Shaping a nanobody against a phage transcriptional regulator

A leucine near the end of a helix sits amid a patch of small, greasy side chains on our target, a phage transcriptional regulator from Enterobacterales. Around it lie exposed backbone groups and a few acidic residues. The binder facing this surface is a nanobody of 122 residues. Every structure and every shift in binding described here is computed, with nothing measured at the bench.

The target sequence: MKHPAVERAIQIAGSQKSLAVAIGRPQSLISSWLNCKKKVSAKSVPEIVDLTNGEVLAHELRPDLPRVFPAPKD

The starting nanobody: QVQLVESGGGLVQAGGSLRLSCAASGSISYIYRAGWYRQAPGKQRELVAVIFSNGRTDYADSVEGRSTISSDNAKNTVYLQLSSLKPEDTAVYYCNAIIRTSGPGGRVGEYWGQGTQVTVSS

Predicted starting complex, target first:
Amino acid sequence: MKHPAVERAIQIAGSQKSLAVAIGRPQSLISSWLNCKKKVSAKSVPEIVDLTNGEVLAHELRPDLPRVFPAPKD
Amino acid sequence: QVQLVESGGGLVQAGGSLRLSCAASGSISYIYRAGWYRQAPGKQRELVAVIFSNGRTDYADSVEGRSTISSDNAKNTVYLQLSSLKPEDTAVYYCNAIIRTSGPGGRVGEYWGQGTQVTVSS
């Protein structure tokens, strides 16, 4: 099972390694997020949103935390 | 619709410097990643340098300390400054970018330039 928002972030960055470099995290952590072995680190959520210019949204990265990362309003 | 146009290649003596430019034109909404790859005769294409939209960069070990990638977002242009050039740097250099196109049907795509020859003589 793949995390669809992480997969989109990887595509935008070009690769798992590129995403890791772009957000300053180890590639192994990116892999663990992609395969749903670990949840996306909360501190990395805004970095991924900014890197992708909002193509990937915070609530998509951590749908389990809707009060911390709510879906955007109009 | 999106075109990457490289410039700045040519013949240079060992120890010299060169500045490559890549201008992106067309219906561009956002550039997520831009960079340079190179391919020497008989070798596989390799990453040289990349810059991300947040300003972070990555360099191949072979050019670390001798290269600087930068961008001018107002001009949709990325630059690669190469210094202390060696004959081993001789290659075709390709601009590469991941771009969201603007307008109806806009999408994220990967784009390549035509390549520019860099030749370093001893």
């Amino acid at each position: 099972m793949k995390h669809p928002a992480v997969e989109r972030a990887i595509q935008i960055a070009g690769s798992q390694k590129s995403l890791a470099v772009a957000i300053g995290r180890p590639q192994s952590l990116i892999s663990s997020w992609l395969n749903c072995k670990k949840k996306v680190s909360a501190k990395s959520v805004p970095e991924i949103v900014d890197l992708t210019n909002g193509e990937v949204l915070a609530h998509e990265l951590r749908p389990d935390l809707p009060r911390v990362f709510p879906a955007p309003k109009d | 619709q999106v075109q990457l146009v490289e410039s700045g290649g040519g013949l240079v003596q060992a120890g010299g410097s060169l500045r490559l430019s890549c201008a992106a034109s067309g219906s561009i909404s956002y550039i997520y990643r831009a960079g340079w790859y190179r391919q020497a005769p008989g070798k596989q294409r390799e990453l040289v340098a990349v810059i991300f939209s947040n300003g972070r960069t990555d360099y191949a070990d072979s050019v670390e300390g001798r290269s600087t990638i930068s961008s001018d977002n107002a001009k949709n242009t990325v630059y690669l400054q190469l210094s202390s050039l060696k004959p081993e740097d001789t290659a075709v250099y390709y601009c590469n970018a991941i771009i969201r196109t603007s307008g109806p049907g806009g999408r994220v795509g990967e784009y390549w330039g035509q390549g520019t020859q860099v030749t370093v003589s001893s």

Residues are numbered sequentially along each chain, without an antibody numbering scheme. In the starting model, the binder's CDR2 loop covers that leucine, L51, along with target V21, A22 and I23. CDR1 lies against target I12 and the stretch from T52 to E55, and CDR3 also reaches I12 and E55. Each mutant is built on the running best and compared with it, beginning with this design.

Do Y30F and R33Y make this nanobody a better binder? No, a far worse one is predicted. In CDR1, Y30 originally rests against target N53, while R33 grazes target A13 and S18. The mutant has no reliable placement on the target, so its contacts cannot tell us which mutation is responsible.

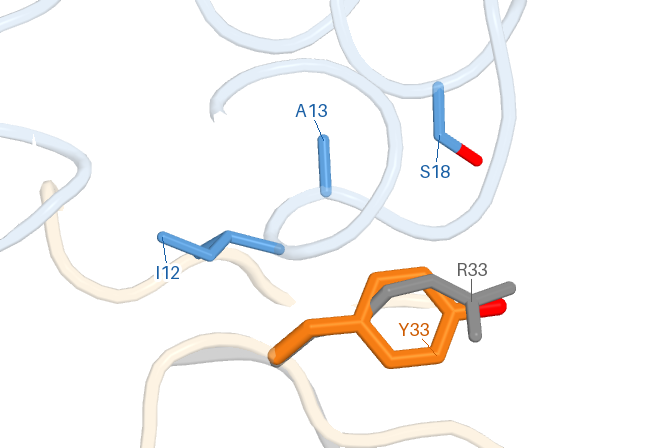
R33Y overlaid on the earlier design's pose near target I12, A13 and S18, with the old side chain in gray, the new one in orange and target residues in blue. Throughout, dashed lines are the polar contacts of just the one model drawn; some don't hold up in repeat predictions, and the text doesn't count them.

Does the Y32I mutant lose or gain affinity relative to the running best? It loses predicted affinity. This CDR1 tyrosine lies against target I12, T52 and E55 and hydrogen bonds to E55, whereas the shorter, nonpolar isoleucine reaches only I12. Binder S53 also loses its bond to the target L51 backbone, and binder I98 slips off I12. The starting design stays.

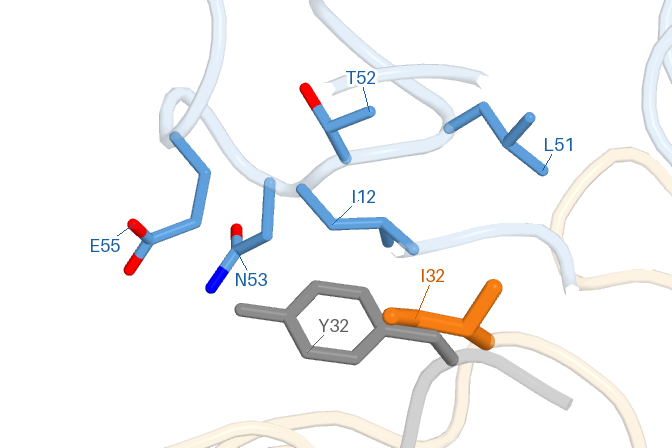
Y32I beside target I12, L51, T52, N53 and E55.

How do Y30F, Y32I and I98R together affect the bound state? The modelled complex is stabilised, and this becomes the running best. I32 again touches only target I12, but F30 spreads across target L51, T52 and N53. In CDR3, where I98 simply leaned on I12, R98 hydrogen bonds to the backbone of target Q11 and I12 and lies along A13 and G14. Binder N54 also gains a bond to the target E47 backbone and contact with D50 and L51. Arginine suits the free carbonyls at a helix end, which may help outweigh the cost of Y32I, though its share cannot be separated from that of F30.

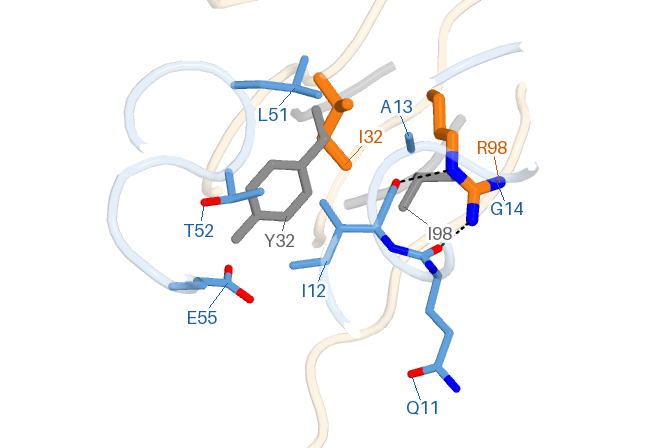
I98R and Y32I with target Q11 to G14, L51, T52 and E55.

Would a mutant with F30Y, I32T and S53T be a stronger or a weaker candidate? Much weaker, the prediction suggests. Before the change, F30 and I32 make nonpolar contacts around target L51 and I12, and S53 in CDR2 bonds to the L51 backbone. Afterwards, no convincing arrangement emerges. Added polarity in CDR1 or a branched side chain at binder position 53 could each be the trouble.

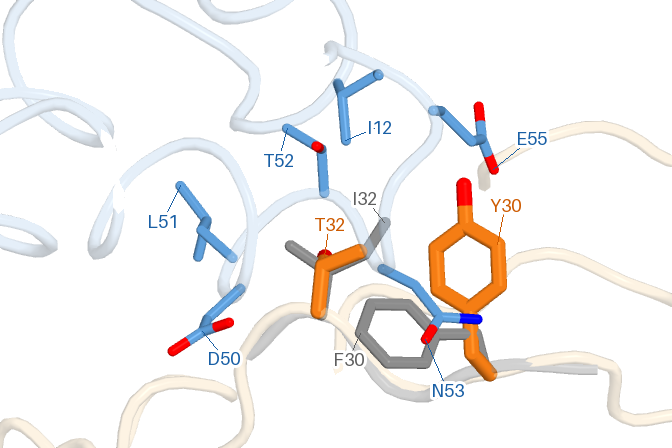
F30Y and I32T overlaid on the earlier pose, near target I12, L51, T52, N53 and E55.

What does R33Y alone do to recognition of the target? Predicted recognition improves, and the mutation is carried forward. In the running best, R33 hydrogen bonds to target S18 and the A13 backbone, while the tyrosine only brushes them. Binder R100 also loses its packing against target E55, so the contacts do not explain the gain. The same mutation fared badly alongside Y30F in the starting design, a reminder that background matters.

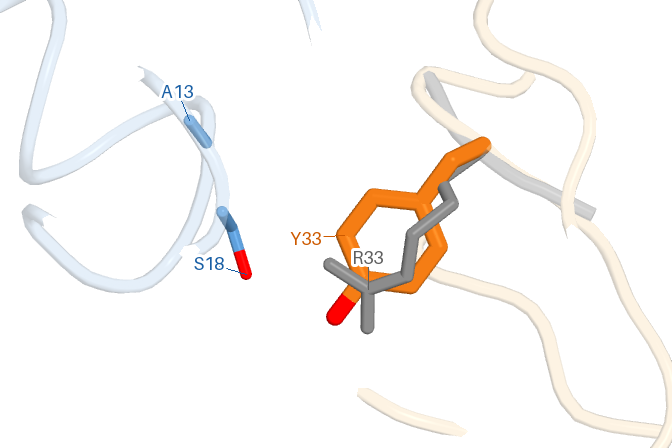
R33Y next to target A13 and S18.

Does E110F make for a better binder? No, a much worse one is expected. E110 in CDR3 has no consistent contact with the target, yet with phenylalanine there the nanobody cannot be placed with confidence. No lost contact at this position accounts for that, although an effect on the loop's shape is possible.

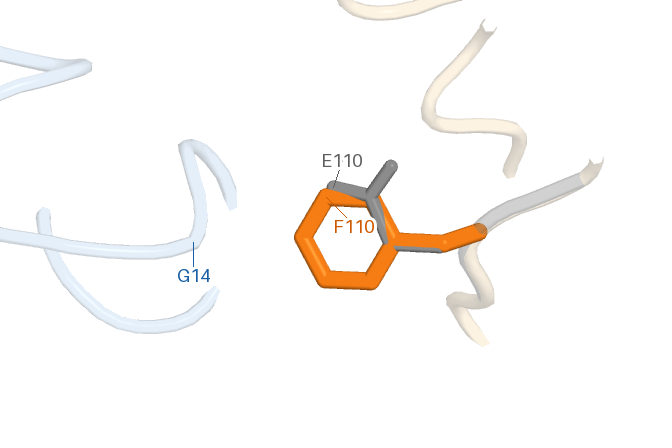
E110F overlaid on the earlier pose, with target G14.

Is affinity lost or gained with F52L? Computed affinity falls sharply. F52 in CDR2 sits on the hydrophobic patch formed by target V21, A22 and L51, and the leucine mutant finds no dependable way to dock. Leucine is greasy too, so the patch may need the breadth of a flat ring.

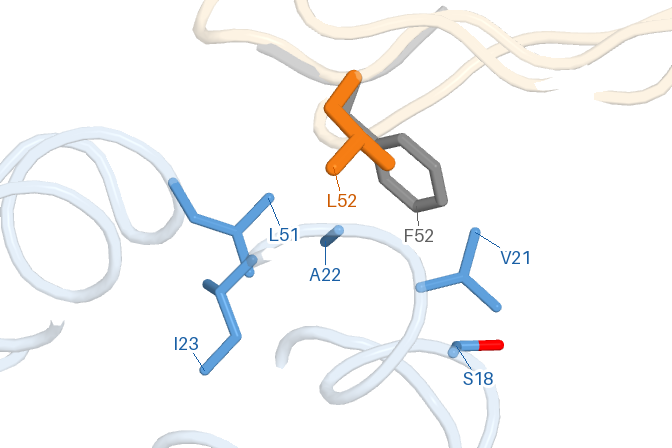
F52L overlaid on the earlier pose, among target S18, V21, A22, I23 and L51.

What is the impact of F52M on the bound state? It is strongly destabilised in the model. Methionine keeps target V21 and A22 but lets go of L51. Binder F30 also loses target T52, and binder N54 loses its hold on target E47 and D50. A rigid ring spanning the patch probably helps to seat these other residues, and F52 stays.

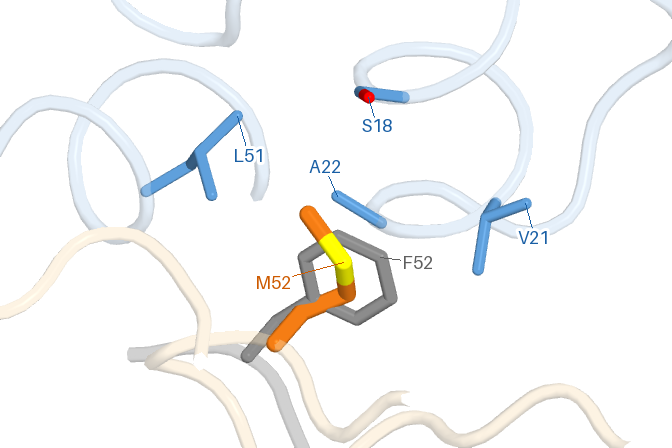
F52M against target S18, V21, A22 and L51.

Would F30A, F52L and R100I give a stronger or a weaker candidate? A far weaker one, by prediction, with no trustworthy bound structure. The mutations remove the ring that now covers target T52, N53 and E55, the ring on the hydrophobic patch, and the CDR3 salt bridge to E55. Since F52L is already damaging alone, we learn little about the other two.

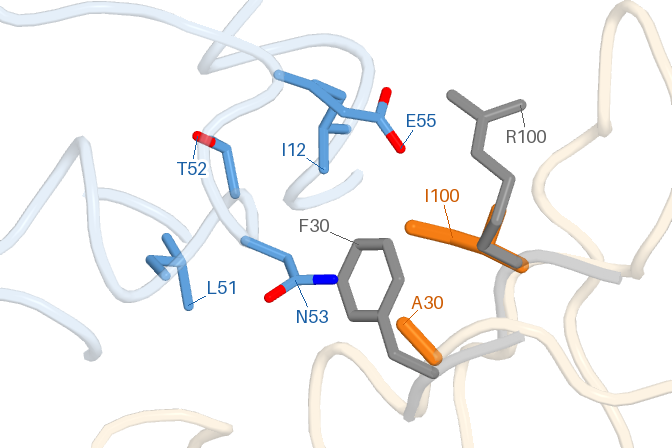
R100I and F30A overlaid on the earlier pose, near target I12, L51, T52, N53 and E55.

How well does the binder recognise its target after R98V? Modelled recognition suffers badly. The arginine bonds to the backbone of target Q11 and I12 and covers A13 and G14, whereas the valine mutant has no clear docking position. Valine is short and its side chain cannot donate hydrogen bonds, which suggests that reaching this helix end matters.

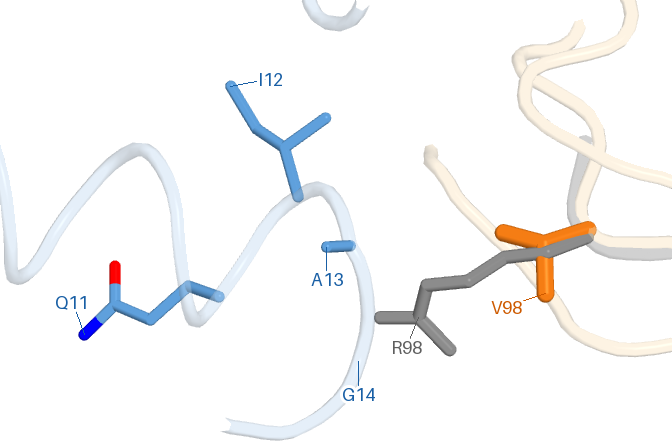
R98V overlaid on the earlier pose, beside target Q11, I12, A13 and G14.

Does S53V improve the binder? No, it is predicted to be far worse. Valine trades the serine's hydrogen bond to the target L51 backbone for nonpolar contact with the same residue. Next door, binder N54 loses its bond to the target E47 backbone and its contact with D50. A side chain that branches so close to the backbone may nudge CDR2 out of position.

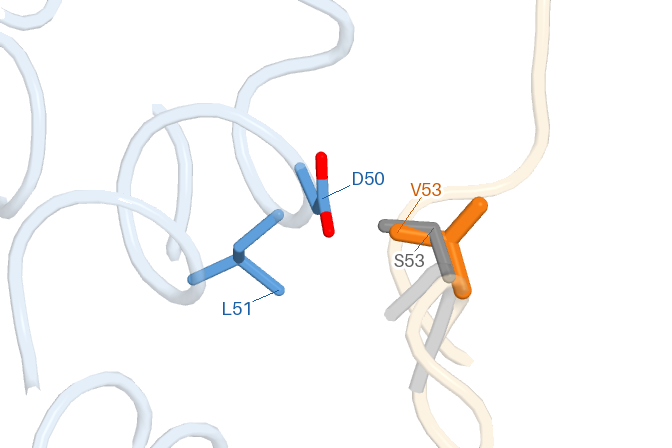
S53V with target D50 and L51.

Does the mutant with S53R and D58S lose or gain affinity? It gains predicted affinity and becomes the running best. Binder R53 gives up the serine's backbone bond, but lies along target L51 and N53 and hydrogen bonds to N53. Further along CDR2, S58 only skims target V21, where D58 made fuller contact, and binder I32 picks up L51. Neither mutation is tested alone. Still, the serine's bond appears dispensable, so the valine's problem is more likely its shape.

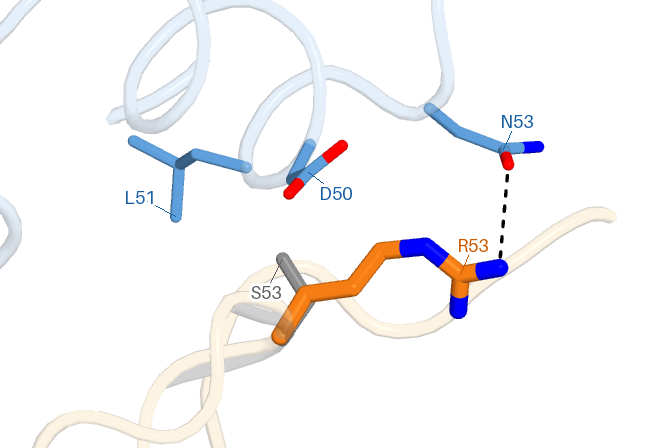
S53R with target D50, L51 and N53.

How does the bound state respond to F30Y, R56Y and R100F? It is heavily destabilised in the prediction. Y30 keeps the phenylalanine's contacts and adds a bond to the target T52 backbone. In CDR2, however, R56 had backbone bonds to target A22 and I23 and a salt bridge to E47, and Y56 merely rests on V21, A22 and G24. F100 drops the salt bridge to target E55 and scarcely reaches target R8. Losing the arginines' polar contacts is the likeliest cause, though the mutations are not separated.

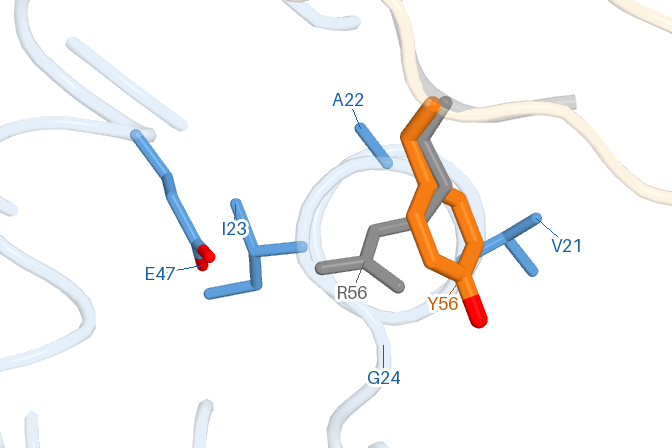
R56Y among target V21, A22, I23, G24 and E47.

Would R53Q with N54D be a stronger or a weaker candidate? Much weaker, it seems from the model, which settles on no reliable complex. Binder R53 had engaged target L51 and N53, while N54 bonded to the backbones of target A22 and E47 and nestled against D50 and L51. Aspartate lacks asparagine's hydrogen bond donor and brings negative charge close to E47 and D50. That is a plausible cause, but R53Q may contribute.

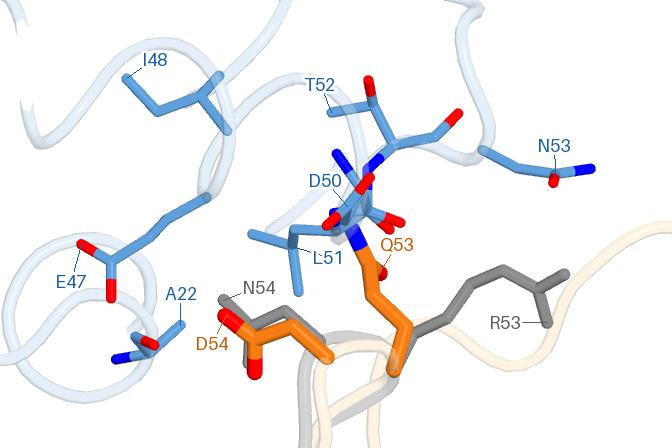
N54D and R53Q overlaid on the earlier pose, near target A22, E47, D50, L51 and N53.

What effect do F52Y and V108I have on recognition? Predicted recognition looks essentially the same, so the running best is unchanged. Tyrosine covers target V21, A22 and L51 just as phenylalanine does, which fits the idea that the patch wants a ring. In CDR3, I108 makes fuller contact with target I12 than V108 does, with no evident net benefit.

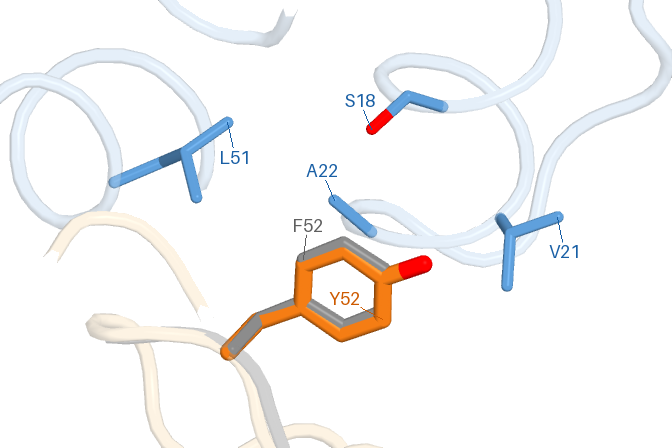
F52Y against target S18, V21, A22 and L51.

Do F30S and R98I make a better binder? No, the computed result is far worse, and no bound arrangement is convincing. Serine cannot replace the ring lying over target T52, N53 and E55, and isoleucine cannot make the arginine's bonds to the target Q11 and I12 backbone. This echoes R98V, though either mutation could contribute here.

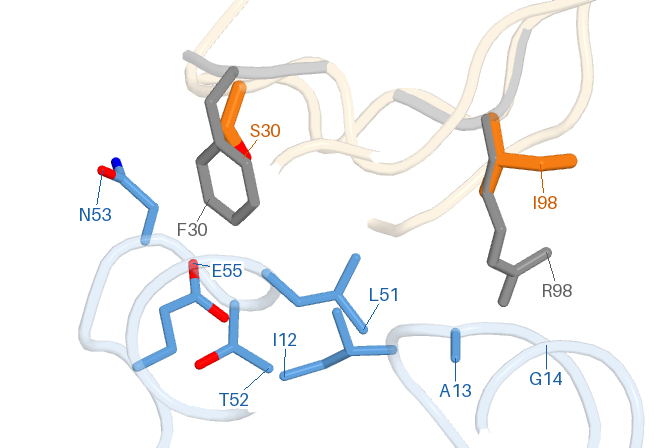
R98I and F30S overlaid on the earlier pose, near target I12 to G14, L51 to N53 and E55.

The best design overall carries Y30F, Y32I, R33Y, S53R, D58S and I98R. It is predicted to bind far better than the starting nanobody, and its interface is modelled with confidence.

Its sequence: QVQLVESGGGLVQAGGSLRLSCAASGSISFIIYAGWYRQAPGKQRELVAVIFRNGRTSYADSVEGRSTISSDNAKNTVYLQLSSLKPEDTAVYYCNARIRTSGPGGRVGEYWGQGTQVTVSS

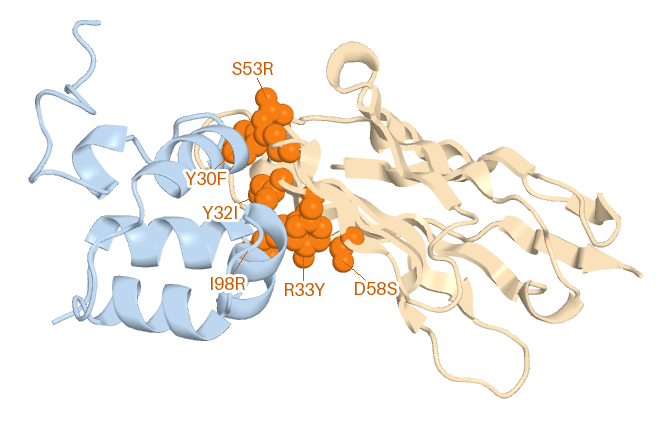
The final complex, with the target in pale blue, the binder in pale orange and side chains that differ from the start as orange spheres.

For this target, the predictions favor a hydrophobic centre ringed by hydrogen bond donors. Binder position 52 needs an aromatic ring, phenylalanine or apparently tyrosine, over target V21, A22 and L51. Binder F30 and I32 extend the packing to target T52, N53, E55 and I12, although I32 is a loss when introduced alone. Tyrosine is preferred to arginine at binder position 33 in the improved background, for reasons the contacts do not reveal.

Around that centre, the models favor arginine at binder position 98 for the backbone of target Q11 and I12. On less direct evidence, they also favor R56 and R100 opposite target E47 and E55, R53 along target L51 and N53, and N54 bridging the backbones of target A22 and E47. The changes to avoid are nonaromatic side chains at binder position 52, valine and perhaps threonine at 53, short hydrophobic residues at 98, phenylalanine at 110, and probably anything that removes donors or adds negative charge beside the target's acidic residues.